# A minibinder against a tail assembly chaperone

The binder covered a patch of a tail assembly chaperone made of short strands and neighbouring loops. This surface mixed exposed backbone and basic side chains with a few hydrophobic residues.

Target sequence: MANVNFDFNKVKRSFMTVTLKDNRRIVVKMPMKKTFEKLTALQEIDTESMTAEDAMDTMGGLCAEILSNNMTRERVTVQEITENYDIEEMEALIDAYMEFAGGVKNDPN

Starting binder sequence: SEELFSFLDISNYENLSGEGFARTAAANLYLLIEEGGNPGYFTFETFEELEDEIRERFIEALRELYGDDLSEEEAEELFELFKEIALDIIEDFQ

Predicted complex (target, then binder):
């Protein structure tokens, strides 16, 4: 019987590459449970029932959280997102991330 | 050869700060190691062997982007930031 060693520190990582408007490149990690729950809850909320300000704050906060979970110690603030990105851009990032998190093939290379 | 240094090739630097450059170069190094396969692999030994050339190319790139706005001391500080992150990345792949 062969010995099997599994090391969580050696798991090959899936990632999503994002280029910000200021041309920083961020290598984003898979969501932790809490972030994933927020993303799924957002898909079930009717954002048309929110004020524009509430939608901006909610989506901006989530974008900053996504982008700040990265491989290179980059920190992205809610303020820089809400000041430099519009709702359509925030939605695009969130949609792409949900597809990444939910649809990435599990290929352990 | 030149592919080993491709993480320093940042084609669009508009609005990119020196610190942003250093962190983006580190992100590109991550991608080079993760996606590049054999010629792009970096170990602690590889980094040590190439460090002088990496530093020279890193500082040359900063000078091309920022010119007289960046002192030699600032460029070295930015390289040290990049190196700290790069070594953390290499450690994660060991």
């Amino acid at each position: 019987m062969a010995n099997v060693n599994f090391d969580f520190n050696k798991v090959k990582r899936s990632f999503m590459t994002v280029t910000l408007k200021d041309n920083r490149r961020i290598v984003v990690k898979m969501p932790m449970k809490k972030t994933f729950e927020k993303l799924t809850a957002l898909q079930e909320i009717d954002t048309e029932s929110m004020t524009a300000e509430d939608a901006m704050d909610t989506m901006g906060g989530l974008c900053a959280e996504i982008l700040s979970n990265n491989m290179t110690r980059e920190r992205v603030t809610v303020q820089e997102i809400t000041e430099n990105y519009d709702i359509e851009e925030m939605e695009a990032l969130i949609d792409a991330y949900m597809e990444f998190a939910g649809g990435v093939k599990n290929d352990p290379n | 050869s030149e592919e080993l240094f491709s993480f320093l090739d940042i084609s669009n630097y508009e609005n990119l700060s020196g610190e942003g450059f250093a962190r983006t170069a580190a992100a590109n190094l991550y991608l080079l190691i993760e996606e590049g396969g054999n010629p792009g692999y970096f170990t602690f030994e590889t980094f040590e062997e190439l460090e002088d050339e990496i530093r020279e190319r890193f500082i040359e790139a900063l000078r091309e982007l920022y010119g007289d706005d960046l002192s030699e001391e600032e460029a070295e500080e930015l390289f040290e930031l990049f190196k700290e992150i790069a070594l953390d990345i290499i450690e994660d792949f060991q």

All structures and outcomes here were computed, with predicted complexes judged at their interfaces, and none was measured.

At the start, binder helix 2 lay against the target's Phe15, Arg25 and Val27, while helix 4 met the target loop bearing Thr72 and Arg73. Each new design was made from the best so far, called the working design, and compared with it.

## Helix 2 and the flanking loops

With R23K/E34Y, affinity for the target was predicted to increase. In helix 2, Arg23 had only grazed the target, whereas Lys23 hydrogen-bonded to the backbone of target Arg73 and packed against Arg73 and Glu74. The shorter lysine may have placed its charge better. Tyr34 kept Glu34's contact with target Phe15 but lost the one with Lys12, and binder Ile85 gained packing on Arg73. Both mutations were carried forward, their contributions unseparated.

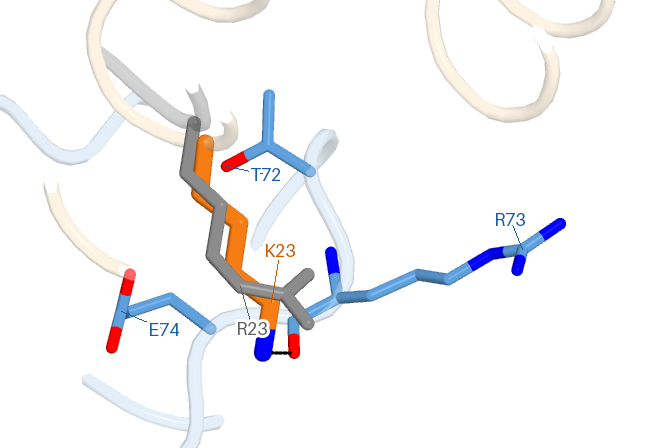
R23K beside target Thr72, Arg73 and Glu74, with the old side chain gray, the new one orange and target residues blue. Each close-up shows one of several predicted models, with close polar atoms joined by dashes; the text goes by what most predictions agree on, which may be fewer bonds.

Predicted affinity after N12K/L31N/I85N stood far below that of the working design, and no reliable complex emerged. The binder's loop residue Asn12 had touched target Asn23, Leu31 had rested on Phe15, and Ile85 on Thr72 and Arg73. Putting polar asparagines at two greasy contacts plausibly weakened the packing of both helices.

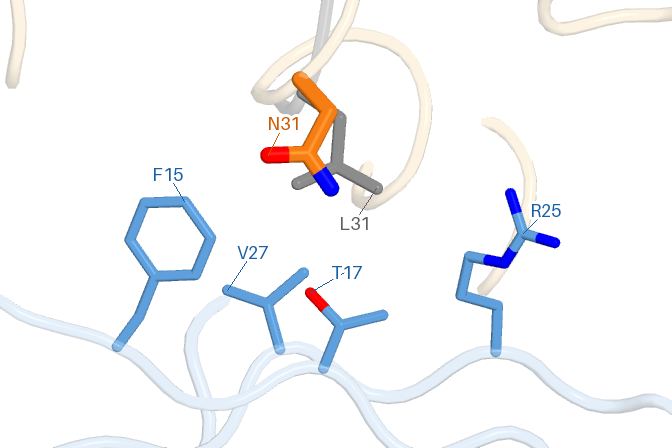
L31N laid onto the earlier design's pose, with target Phe15, Thr17, Arg25 and Val27.

The mutations E14K/Y34V/F93M/Q94N favored binding in the prediction. Of the old residues, only Tyr34 had held a steady contact, with target Phe15, and Val34 gave it up. Lys14 made a backbone hydrogen bond to target Asn23, while Met93 and Asn94 brushed the loop around target Lys12. The unchanged binder Asp92 now packed on target Arg13 and formed a backbone-to-backbone hydrogen bond with it, suggesting a better seated end of helix 4. All four mutations were kept.

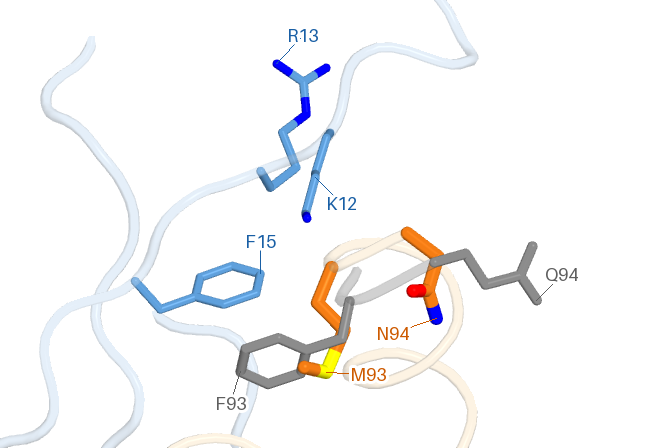
F93M/Q94N near target Lys12, Arg13 and Phe15, with the old binder laid onto the new pose.

With N38M/L65V/A75L, affinity was expected to rise. These positions, in a loop, helix 3 and helix 4, had no steady contact with the target before or after, so contacts did not explain the gain. The three mutations joined the working design.

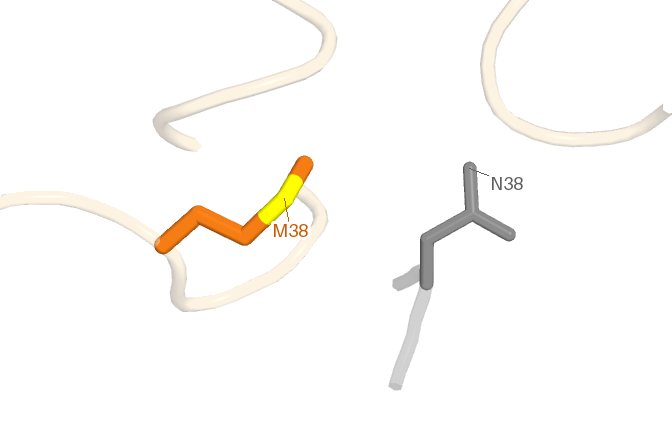
N38M, with the old binder laid onto the new pose and no target residue close enough to draw.

## The target's strand edge and Arg73 loop

Computed affinity after N12H/T24K/E84Q/M93H fell far below that of the working design, with no dependable pose. Binder Thr24 had packed on target Arg25 and hydrogen-bonded to its backbone, and Glu84 had formed a salt bridge with Arg73. Lysine would bring a long, positive chain to an already basic strand, and neutral glutamine could not keep the salt bridge. Binder Asn12 and Met93 had offered little contact to lose.

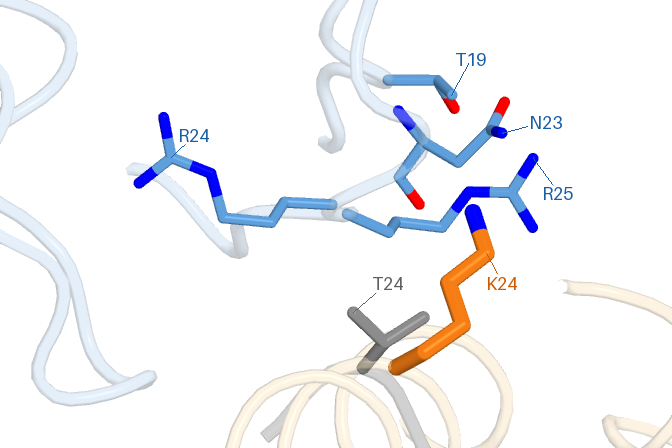
T24K laid onto the earlier design's pose, with target Thr19, Asn23, Arg24 and Arg25.

The pair T24D/M93W strongly disfavored predicted binding and left no credible complex. Aspartate might seem suited to the target's arginines, but it lacks the hydroxyl with which threonine can donate a hydrogen bond to backbone. Bulky Trp93, replacing a methionine that only skimmed target Lys12, Arg13 and Phe15, could also have been responsible.

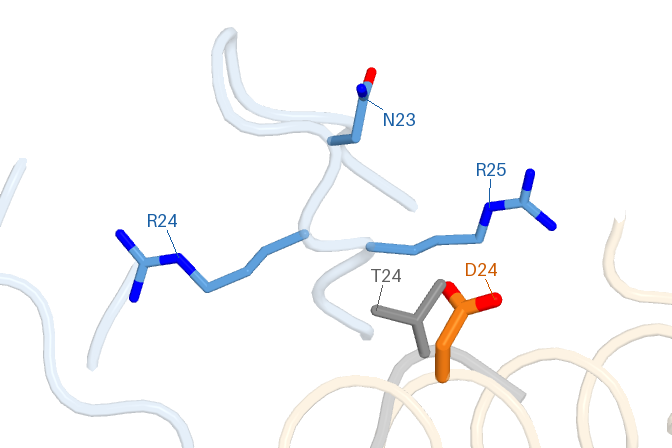
T24D beside target Asn23, Arg24 and Arg25.

With L16A/E84Y/D88M, affinity was predicted to drop sharply. Ala16 lost the leucine's packing on target Asn23 and Arg24. Both salt bridges to target Arg73 disappeared, although Tyr84 still packed and hydrogen-bonded there, and Met88 grazed it. Binder Asn12 and Lys14 found new backbone bonds to target Asn23 and Asp22, but Lys14 lost its former bond, Ile89 left Val27, and Asp92 lost its bond to Arg13. The new contacts apparently could not make up for these losses.

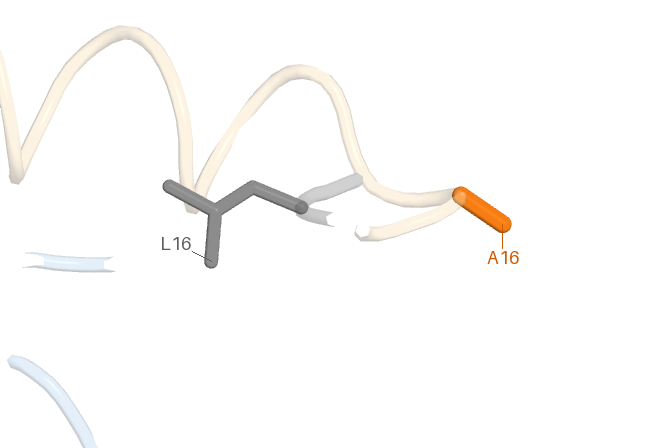
L16A, with the old binder laid onto the new pose and no target residue close enough to draw.

## The interface and its surroundings

Modelled affinity after F44R/D69E stood about level with that of the working design, which was retained. Neither position 44 in helix 3 nor position 69 in a loop steadily touched the target in either form, which may explain why even exchanging an aromatic ring for a charge mattered little.

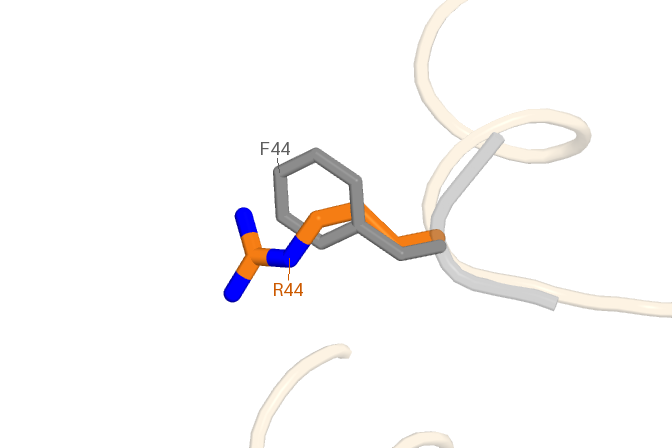
F44R, with no target residue close enough to draw.

Within the binding region, T24Y/L81D/E84Y weighed heavily against predicted binding, and the pose became uncertain. A tyrosine ring was probably too large for Thr24's place against the backbone of target Arg25. Tyr84 removed a charge partner of target Arg73, and Asp81, replacing a leucine that lightly touched that arginine, evidently did not compensate.

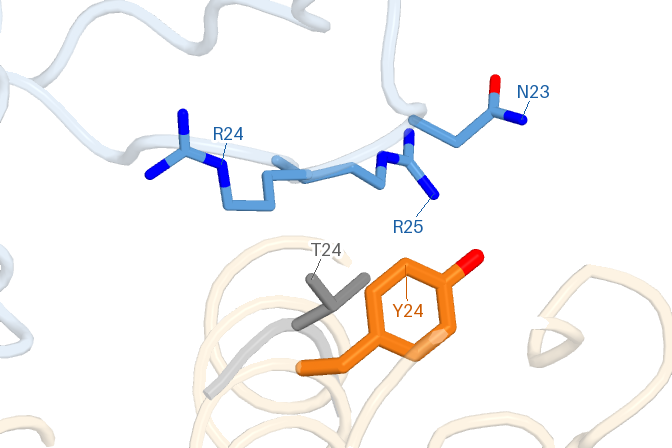
T24Y beside target Asn23, Arg24 and Arg25.

With G36S/P39T/F44R, affinity was expected to stay about the same, and the mutations were not adopted. The sites lay in helix 2, the following loop and helix 3, and neither old nor new residues made steady target contacts.

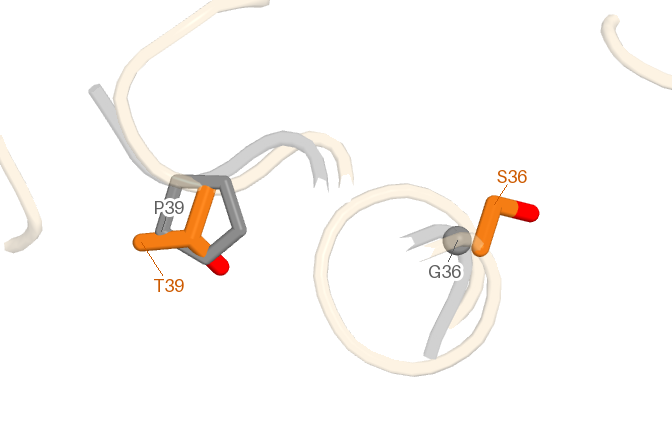
G36S/P39T, with no target residue close enough to draw.

## Where helices 2 and 4 met the target

Predicted affinity after S17T/K23R/T24S/D88E stood far below that of the working design, without a trustworthy pose. Binder Ser17 had made no steady contact, but the other three mutations, though conservative, each altered a polar anchor. Arg23 restored the residue that had earlier only grazed the target's Arg73 loop, Ser24 lacked the methyl available for packing on Arg25, and Glu88 lengthened a salt-bridge partner of Arg73. Geometry may have mattered as much as chemical class.

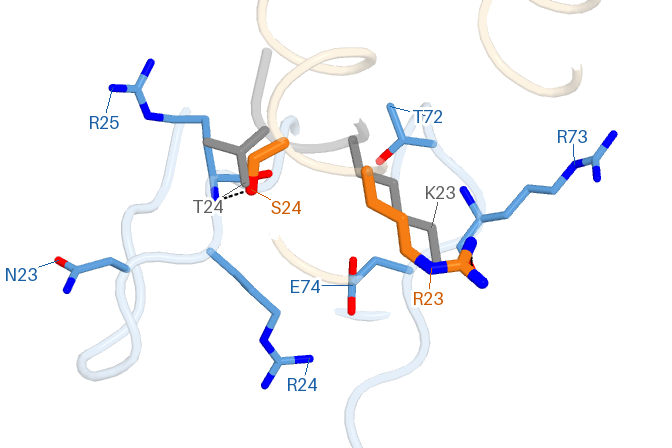
K23R/T24S with target Asn23, Arg24, Arg25, Thr72, Arg73 and Glu74.

The mutations L31P/L81F/E84P greatly disfavored binding in the model, which found no convincing complex. Proline lacks a backbone amide hydrogen and probably disturbed both helices. It also removed Leu31, by now packed on target Thr17 and Arg25, and Glu84's salt bridge, while Phe81 added bulk near Arg73.

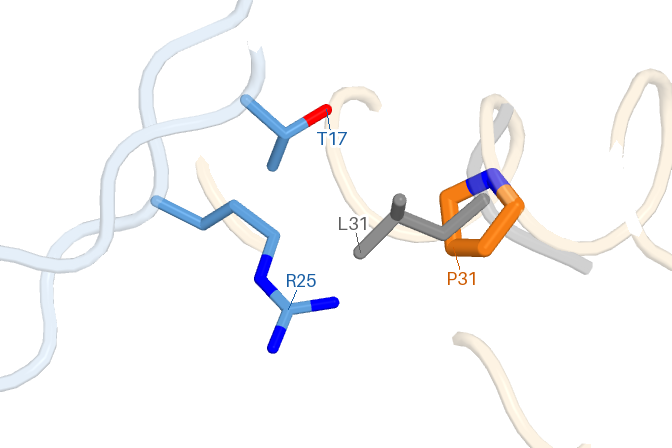
L31P beside target Thr17 and Arg25.

With K23N/I89M/D92Q, affinity was predicted to decrease steeply. Binder Asn23 hydrogen-bonded to target Glu74 and the backbone of Thr72, in place of lysine's bond to Arg73. Met89 kept the isoleucine's packing on target Val27 and Met71 and added Thr72, while Gln92 preserved the aspartate's contacts. Elsewhere, binder Glu84 and Asp88 gained packing, but Asp88 lost its salt bridge to Arg73, and Lys14 and Leu16 lost contact with target Asn23. These indirect losses may have outweighed the local gains.

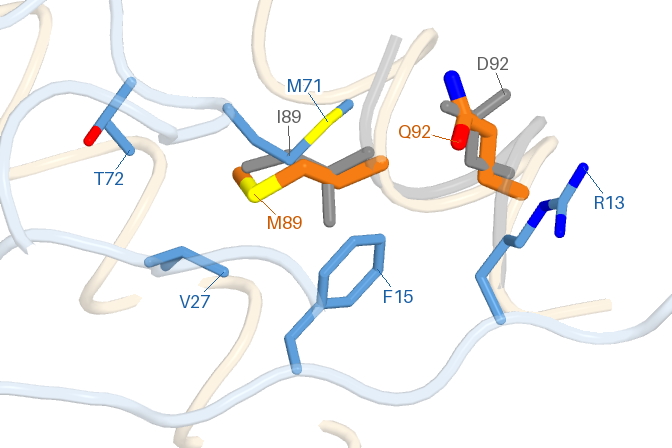
I89M/D92Q with target Arg13, Phe15, Val27, Met71 and Thr72.

Computed affinity after L16F/K23I/L81Y/I85M lay far beneath that of the working design, and no pose was reliable. Isoleucine could not supply Lys23's side-chain hydrogen bond to target Arg73. The other mutations put larger or more flexible chains where Leu16 had met target Asn23 and Arg24, and where Leu81 and Ile85 had met the Arg73 loop, perhaps spoiling the fit.

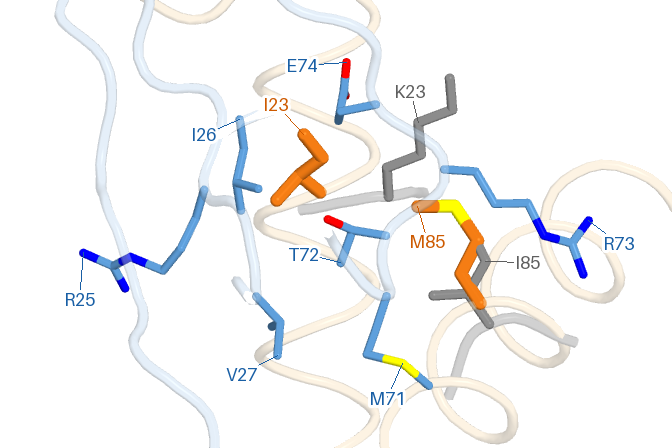
K23I/I85M laid onto the earlier design's pose, with target Arg25, Val27, Met71, Thr72, Arg73 and Glu74.

At the interface, N28M/E84Y/I85L/D92T strongly disfavored predicted binding. Met28 merely packed on target Arg25, where asparagine had hydrogen-bonded, and Tyr84 traded the Arg73 salt bridge for packing. Leu85 kept the isoleucine's contacts, while Thr92 gained target Phe15 but lost the backbone bond to Arg13. Binder Asp88 also lost its salt bridge, and Leu31 and Ile89 slipped off Arg25 and Val27. Packing seemed a poor substitute for these polar bonds.

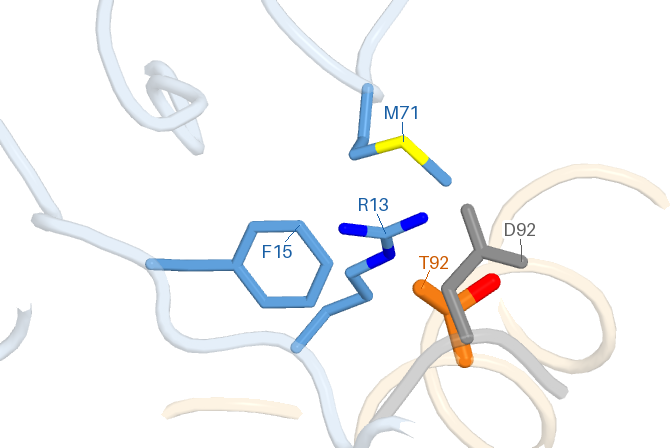
D92T beside target Arg13, Phe15 and Met71.

With L16V/K23L/L31F/D88G, affinity was expected to fall greatly, and the complex could not be placed with confidence. Leu23 and Gly88 removed side chains that had bonded to target Arg73, and glycine tends to weaken helices. Val16 shortened the chain facing target Asn23 and Arg24, while Phe31 may have crowded Thr17 and Arg25.

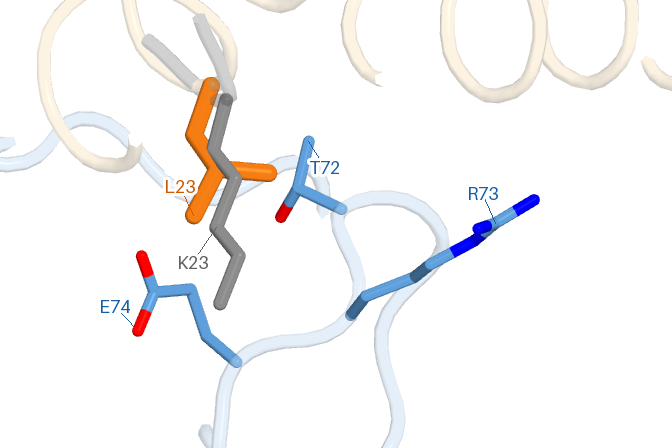
K23L laid onto the earlier design's pose, with target Thr72, Arg73 and Glu74.

## What the target wanted from a binder

The best design overall carried E14K/R23K/E34V/N38M/L65V/A75L/F93M/Q94N. It was predicted to bind far better than the starting binder, with a confidently modelled interface.

Final binder sequence: SEELFSFLDISNYKNLSGEGFAKTAAANLYLLIVEGGMPGYFTFETFEELEDEIRERFIEALREVYGDDLSEEELEELFELFKEIALDIIEDMN

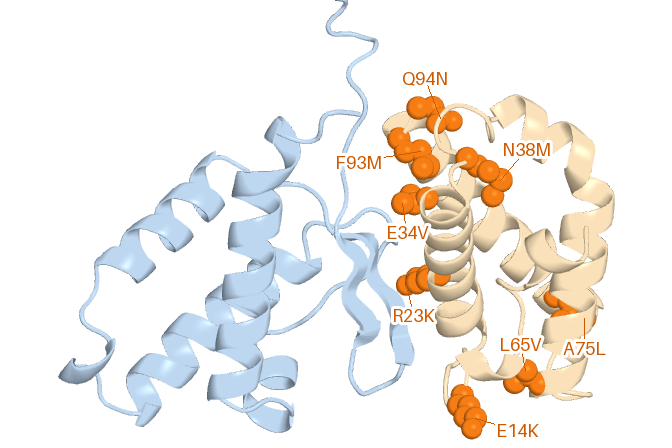
The final complex, with the target pale blue, the binder pale orange and side chains that differ from the start as orange spheres.

Because mutations came in groups, the preferences of single positions remained inferences. At target Arg73, the predictions favored acidic Glu84 and Asp88 for the side chain and Lys23 for the backbone. Every much weaker design that retained a pose had lost the Asp88 salt bridge. At target Arg25, they favored small, polar Thr24 and hydrogen-bonding Asn28, with compact Ala27 alongside.

Around these anchors, the models favored aliphatic Leu16, Leu31, Ile85 and Ile89, and aromatic Tyr30 over target Phe15, Thr17 and Val27. Binder Lys14 and Asp92 secured the edges through backbone bonds to target Asn23 and Arg13. The predictions argued against replacing Thr24 or Lys23, neutralizing the acidic pair, exchanging polar bonds for hydrophobic bulk, and placing proline or glycine at the helical contacts.